Reading a nanobody interface with a Mycoplasma phosphoesterase

Target, a predicted phosphoesterase from [Mycoplasma] mobile: MFHYFHKYLKLFSIIKIMETKKILIVARTYSNRKLLEEIIKKESPNFLIHAGNHEEEIGYMEKYFNQFVNGENDNFDTDLSKIFNVFNFSFHLESNLNLIKITRSNIEKYTSDLAIKSGSKFFIFSNSDEPSVKNEGTIFILNPGSIVKSVWNKFIGSYILVFINGESISVFLKNI

Starting binder, a 112-residue nanobody (VHH): EVQLVESGGGLVQAGGSLRLSCVASGIIASNSRLAWYRQPPGNERDWVATIQGSRTKYADSVKGRFTVSRDNAKNTLYLQMNSLEPEDTATYYCWDKNNNIWGQGTLVTVSS

Computed backbone of the complex, before any changes:
Amino acid sequence: MFHYFHKYLKLFSIIKIMETKKILIVARTYSNRKLLEEIIKKESPNFLIHAGNHEEEIGYMEKYFNQFVNGENDNFDTDLSKIFNVFNFSFHLESNLNLIKITRSNIEKYTSDLAIKSGSKFFIFSNSDEPSVKNEGTIFILNPGSIVKSVWNKFIGSYILVFINGESISVFLKNI
Amino acid sequence: EVQLVESGGGLVQAGGSLRLSCVASGIIASNSRLAWYRQPPGNERDWVATIQGSRTKYADSVKGRFTVSRDNAKNTLYLQMNSLEPEDTATYYCWDKNNNIWGQGTLVTVSS
């Protein structure tokens, strides 16, 4: 009896590891390499996404991130809008540079319309240090906020984890 | 699953040239981010060049000497390396950043 129970626990652990994929989504790192690298080490993600305002050189971004966009004060060329697949789900990553001209009252409608138009399961953007996670039926709209704590705005630092296990999706807003 | 296989590495004297190839076993989307990295002996893996569509980017240390290109019909990524220096000695890897797939590497040794 105990032998079979132990065998099932090992199999369950192996299956869970093989099926569970972890996506780290960060933004607004503002060249805080130590903090960013601590988060990466802590979370050990399978895929890394940066939504902009990194203030890093291209070599640093290419070393760590599978996908990234530039935001304000990021000083090299990249695409401002990217659609890509991660673990069989579509992701739309949108630079704040495409969103600067959109008013605050229209930003939710604009981002929802883009997500619907692209057919993406996940829409990722960063328009401020304030994080948000929204589930609008079939679409997740994700703003990771900034990893940097701001005492002025009472934001304590944040990032998003997406866990994918087969068809199951879990999204967590993490505080630093 | 798609696999990536690098080839074309070897021993070359400083000032020489090599062309590396990275062949994919399956179709790679034309808009995939593909990149070359290198790992010098005893050091971390460093970024060399990235190509996505027609856009290319290079690390400062190789700009003007290395050229990344792709042949979509052959599912092949290339790295043309000219004016090689001993500092270019490394194992060279290709990476499909969209699918998070690495090749096995090809060793380049540049002798003085």

The site spanned the target's helical residues Ile58, Glu62 and Lys63, strand residues including Gln67 and Lys82, and loops carrying Asn46, Asn66 and the acidic stretch Asp77, Thr78, Asp79. Numbering is sequential along each chain and follows no antibody scheme. All structures and binding effects here are model predictions, and experiments might show otherwise. Each design was made from the best one so far, called the parent sequence.

1. All told, the N98Q variant was predicted to bind about as well as the starting sequence. In CDR3, Asn98 had hydrogen-bonded to target Gln67, whereas the longer glutamine bonded to the backbone of target Ile83 and rested against Phe84. Binder Arg33, Thr50 and Lys97 lost hydrogen bonds, so gains and losses may have cancelled. The edit was not kept.

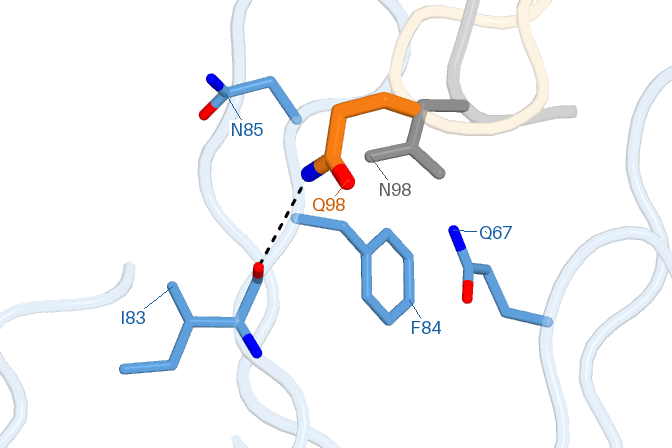
N98Q near target Gln67, Ile83 and Phe84, with the old side chain gray, the new one orange and target residues blue. Each close-up shows one of several predicted models, with close polar atoms joined by dashes; some don't hold up in repeat predictions, and the text doesn't count them.

2. In a word, the prediction for Q52H+K97D was worse. Binder Gln52 had only grazed the target, but Lys97 had formed a salt bridge with target Glu62 and hydrogen bonds to the backbones of Glu62 and Phe65. The variant could not be placed reliably. An aspartate facing that glutamate would plausibly be repelled, although neither edit was tested alone.

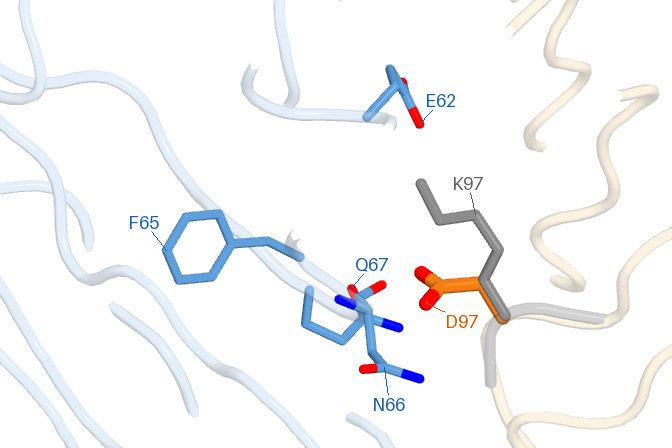
K97D laid onto the parent's pose, near target Glu62, Phe65 and Asn66.

3. With R33G+R55K on the binder, predicted affinity decreased. Arg33 in CDR1 had paired with target Glu62, and Arg55 in CDR2 with target Asp79. No dependable pose emerged. Glycine removes a charge that lysine preserves, making R33G the likelier cause, but the two effects were not separated.

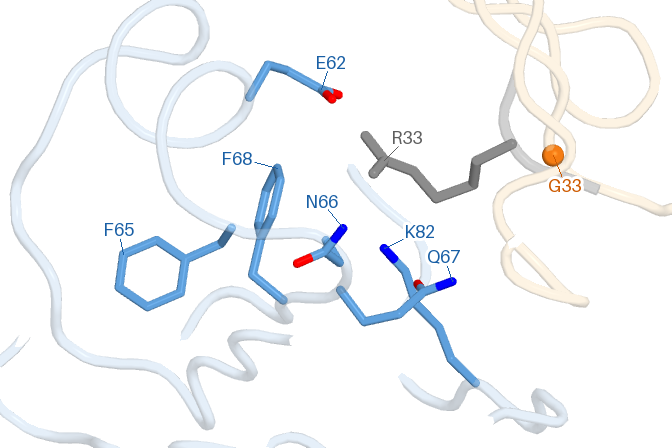
R33G near target Glu62, Asn66 and Lys82.

4. When N98F was introduced into the parent sequence, modelled binding was greatly weakened. A phenyl ring cannot make the hydrogen bond that binder Asn98 had made to target Gln67. Since glutamine had been tolerated, the position may need a modestly sized polar group, though the new pose was too uncertain to confirm this.

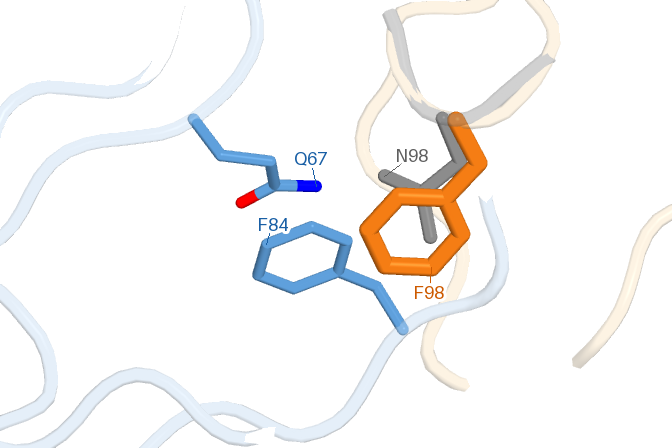
N98F laid onto the parent's pose, near target Gln67 and Phe84.

5. Under T50K+W95L, predicted binding was worse. Thr50 in CDR2 had both packed against and hydrogen-bonded to target Glu62, while Trp95 in CDR3 had made only glancing contact. Lysine might seem a natural partner for glutamate, but it may have been too long for the space. Without a trustworthy pose, and with two edits at once, the cause stayed open.

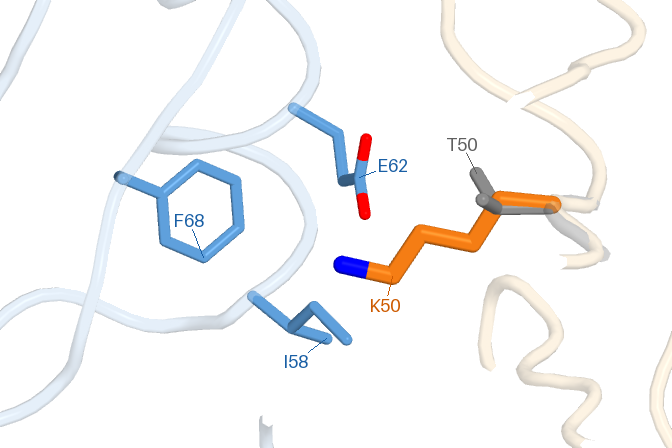
T50K laid onto the parent's pose, near target Ile58, Glu62 and Phe68.

6. Overall, the K57Y variant was predicted to bind more strongly. Lys57 in CDR2 had leaned on target Ile58 alone. Tyrosine also reached target Thr78, and binder Arg55 gained a salt bridge with target Asp77. The broad ring probably spanned the gap between helix and loop better than a flexible chain. This design became the parent sequence.

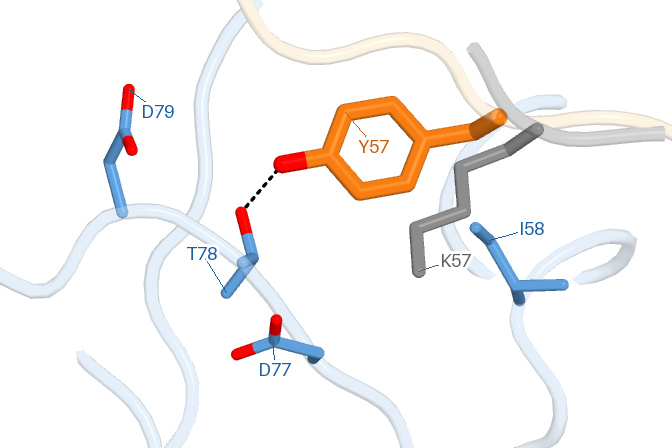
K57Y near target Ile58, Asp77 and Thr78.

7. Summed up in a word, the computed effect of Q52E+Y57V was neutral. Glu52 in CDR2 formed a salt bridge with target Lys82, despite lying near the like-charged Asp79. Binder Val57 still touched target Ile58 but no longer Thr78, and binder Arg55 lost its bridge to target Asp77. One edit may have offset the other, and the parent sequence stood.

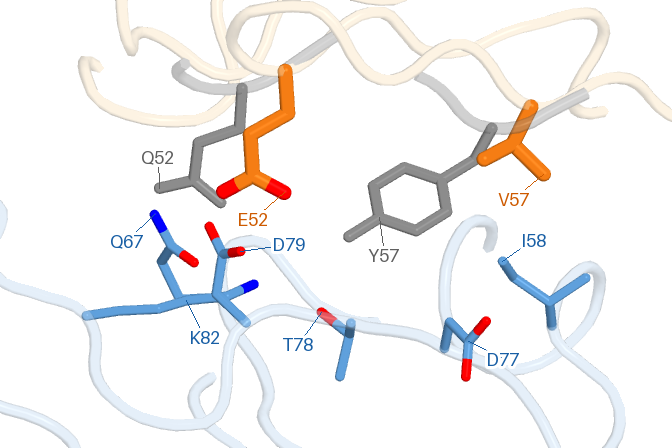
Q52E+Y57V near target Ile58, Thr78, Asp79 and Lys82.

8. With T50H+N98E on the binder, predicted affinity fell far below that of the parent sequence. The edits replaced small, neutral hydrogen-bonding partners of target Glu62 and Gln67 with a ring and a charge, respectively. Either could have done the damage, and there was no reliable structure to distinguish them.

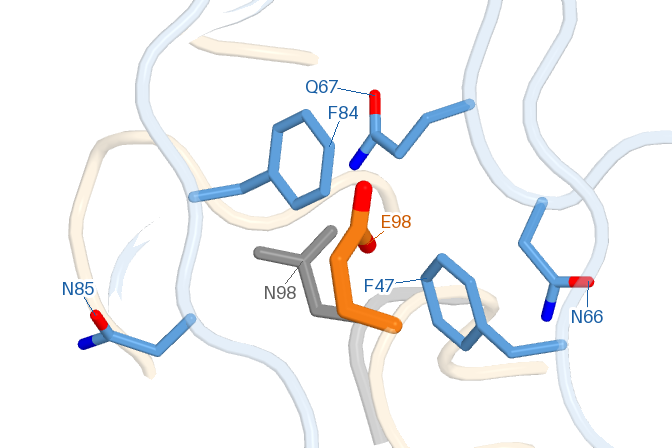
N98E laid onto the parent's pose, near target Asn66, Gln67 and Phe84.

9. When Q52E was introduced alone, modelled binding improved. Where glutamine had merely brushed the surface, binder Glu52 made a salt bridge with target Lys82 and a hydrogen bond to target Gln67. This suggested that valine had cancelled a useful charge pair in design 7. Q52E was carried forward.

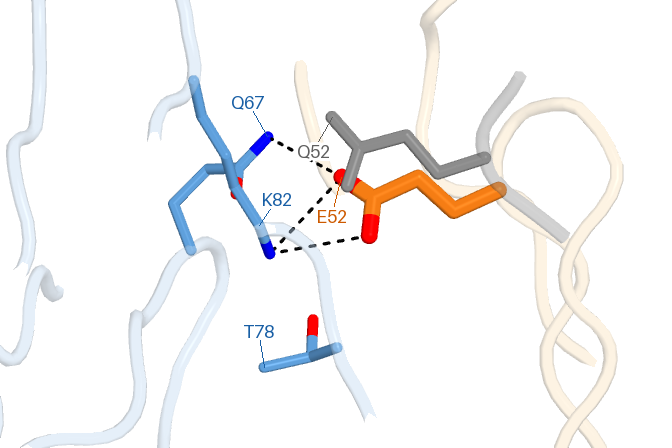
Q52E near target Gln67, Thr78 and Lys82.

10. Under Y57E, binding was predicted to be worse. In this parent sequence, binder Tyr57 had hydrogen-bonded to target Thr78 and the backbone of Asp77. Glutamate kept only the packing against target Ile58 and brought a negative charge toward the acidic loop. A salt bridge gained between binder Glu44 and target Lys63 apparently did not compensate.

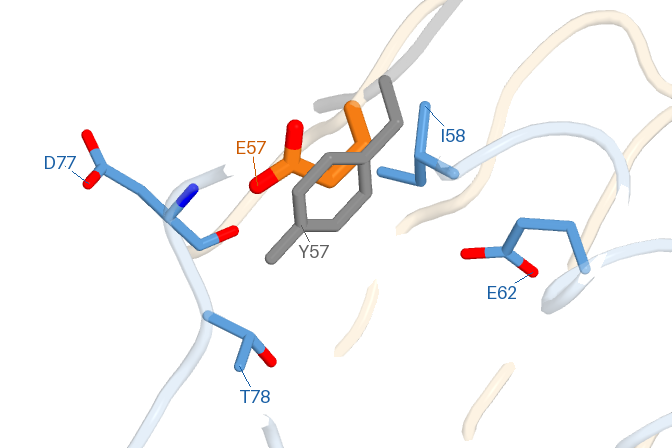
Y57E near target Ile58, Asp77 and Thr78.

11. All told, the N100Y variant was expected to bind more weakly. Asn100 in CDR3 had hydrogen-bonded to the backbone of target Asn46, whereas tyrosine lay against target Phe87. Binder Glu52 also lost its bond to target Gln67. The aromatic contact seemed a poor trade for the polar ones.

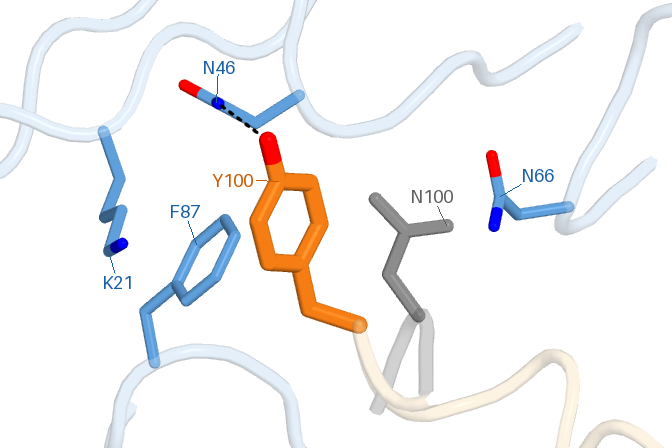
N100Y near target Asn46, Asn66 and Phe87.

12. In a word, the prediction for W95K was better. Binder Trp95 had skimmed target Glu62 and Asn66, and lysine only skimmed Asn66, so direct contact explained little. Elsewhere, binder Glu44 gained a salt bridge with target Lys63 and binder Asn100 a hydrogen bond to target Asn66, while binder Glu52 let go of target Gln67. Removing the bulky ring may have let its neighbours settle. W95K joined the parent sequence.

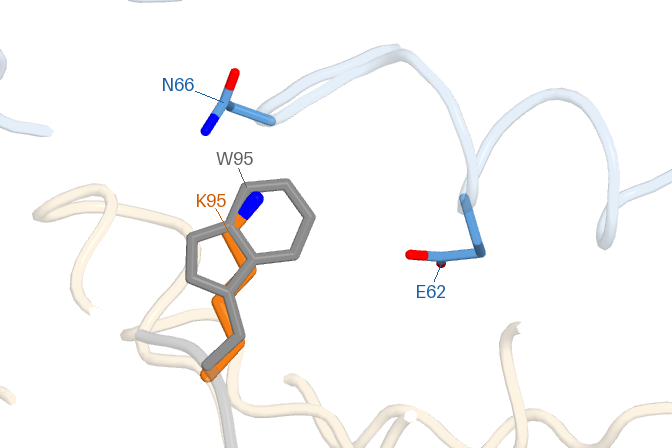
W95K near target Glu62 and Asn66.

13. With S32Y+N99R on the binder, predicted affinity increased. Neither position, in CDR1 and CDR3 respectively, touched the target consistently before or after. The only new feature was binder Glu52 lying near the like-charged target Asp79, so the contacts did not explain the gain. Both edits were carried forward.

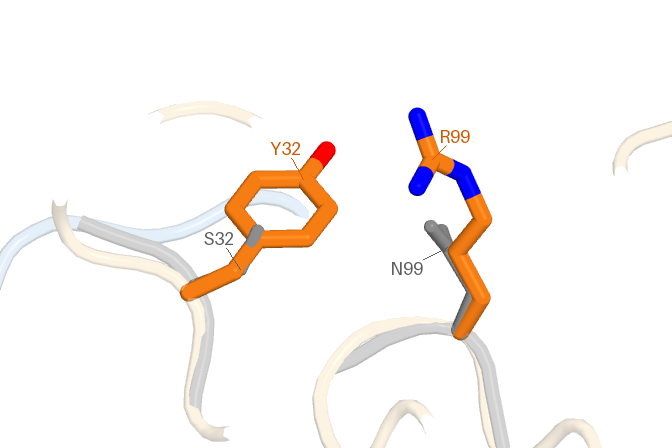
S32Y+N99R, with no target residue close enough to be drawn.

14. When R33W was introduced into the parent sequence, computed binding was sharply weakened. Binder Arg33 had formed a salt bridge with target Glu62, bonded to the backbone of Asn66 and packed against Gln67 and Phe68. Tryptophan kept the packing and reached target Lys82, but made neither polar link. Binder Lys97 and Asn98 also lost hydrogen bonds, while binder Glu52 gained contacts with the acidic loop. Packing apparently could not replace the arginine's polar network.

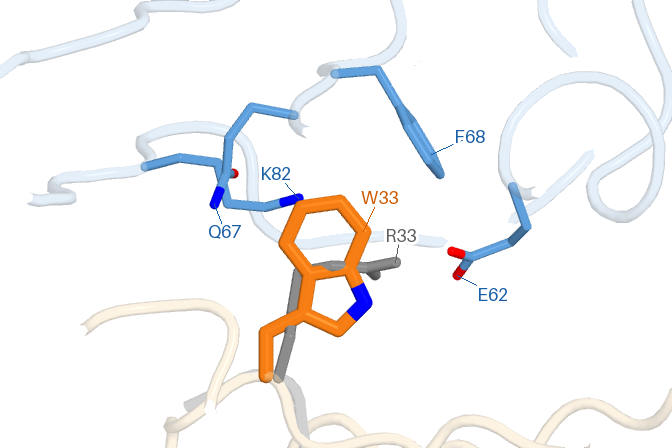
R33W near target Glu62, Gln67, Phe68 and Lys82, with the old binder laid onto the new pose.

15. Under T50S, modelled binding was worse. Serine kept the hydrogen bond to target Glu62 but lost the packing against it, and binder Arg33 lost its bond to the backbone of target Asn66. Threonine's extra methyl group probably supplied a close fit that the hydroxyl alone could not.

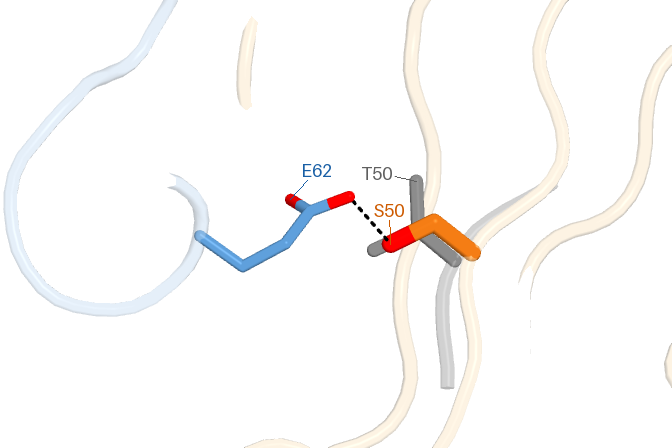
T50S beside target Glu62.

16. Overall, the E52K variant was predicted to bind far more weakly. Reversing the charge exchanged a salt bridge with target Lys82 for one with target Asp79. Although binder Asp46 gained a bridge to target Lys63, binder Arg33, Arg55 and Tyr57 lost contacts with target Phe68, Thr78 and the Asp77 backbone, respectively. Relieving one repulsion seemed to have unsettled the surrounding fit.

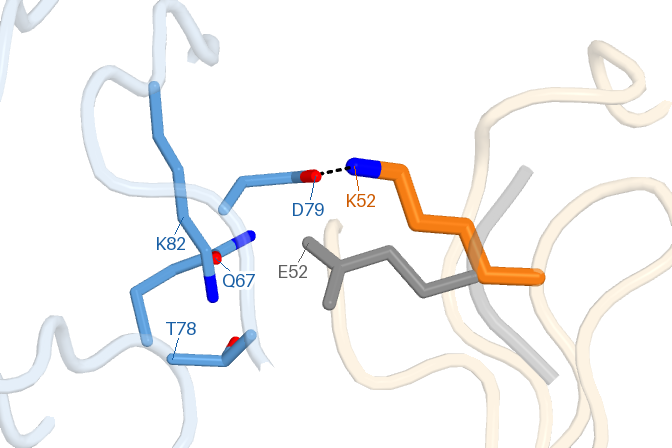
E52K near target Thr78, Asp79 and Lys82.

17. Put briefly, the prediction for E52R was much worse. Arginine likewise paired with target Asp79 in place of Lys82, and binder Arg33, Thr50 and Arg55 all lost packing contacts. The agreement with lysine pointed to charge as the problem, perhaps because target Lys82 and binder Arg33 already made this region positive.

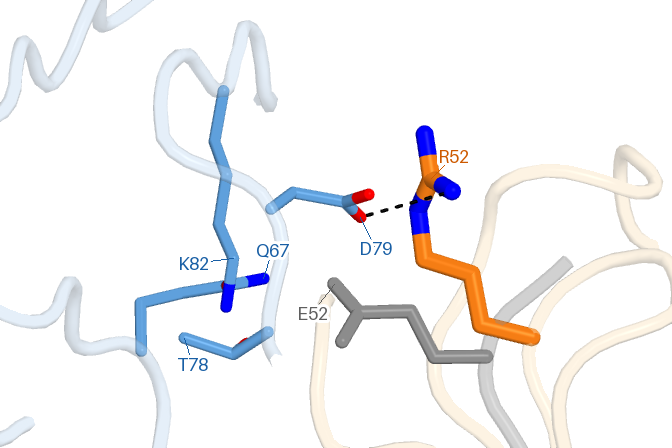
E52R near target Thr78, Asp79 and Lys82.

18. With R55Y+Y57F on the binder, predicted affinity decreased. Binder Tyr55 still lay against target Asp77 and Thr78 but lacked arginine's salt bridges with Asp77 and Asp79. Binder Phe57 kept its contact with target Ile58 while losing both packing and the backbone hydrogen bond at Asp77. Either loss could have loosened the hold on the loop.

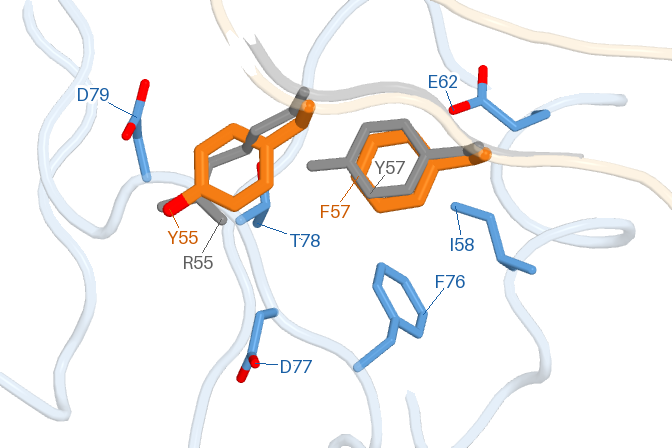
R55Y+Y57F near target Ile58, Asp77, Thr78 and Asp79.

The best overall was design 13, carrying S32Y+Q52E+K57Y+W95K+N99R. It had a confidently modelled interface and was predicted to bind far better than the starting nanobody.

Final sequence: EVQLVESGGGLVQAGGSLRLSCVASGIIASNYRLAWYRQPPGNERDWVATIEGSRTYYADSVKGRFTVSRDNAKNTLYLQMNSLEPEDTATYYCKDKNRNIWGQGTLVTVSS

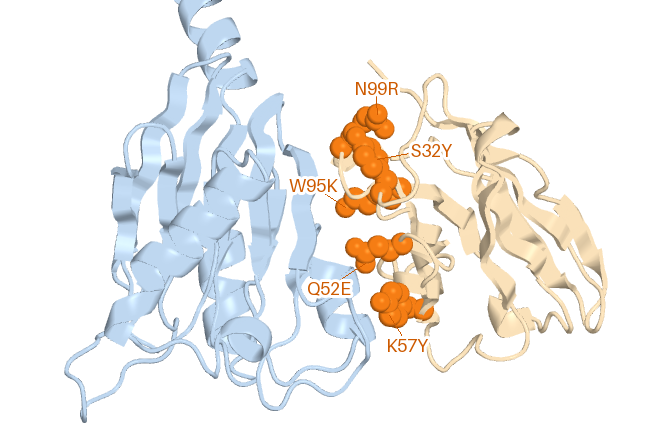
The final complex, with the target pale blue, the binder pale orange and side chains that differ from the start as orange spheres.

The predictions favored a binder that surrounded target Glu62, with positive side chains at binder positions 33 and 97 and threonine at 50. The framework's Tyr37, Trp47 and Glu44 also contacted that helix, but were never varied. The target's acidic loop was best served by arginine at binder position 55 and tyrosine at 57, and target Lys82 by glutamate at 52. In CDR3, amide side chains suited positions 98 and 100, and lysine was preferred to tryptophan at 95. Binder Tyr32 and Arg99 helped when introduced together, for no evident reason. The changes to avoid, on these predictions, were a positive charge at 52, aromatic replacements at 33, 98 or 100, a small or acidic residue at 57, and even the loss of a methyl group at 50.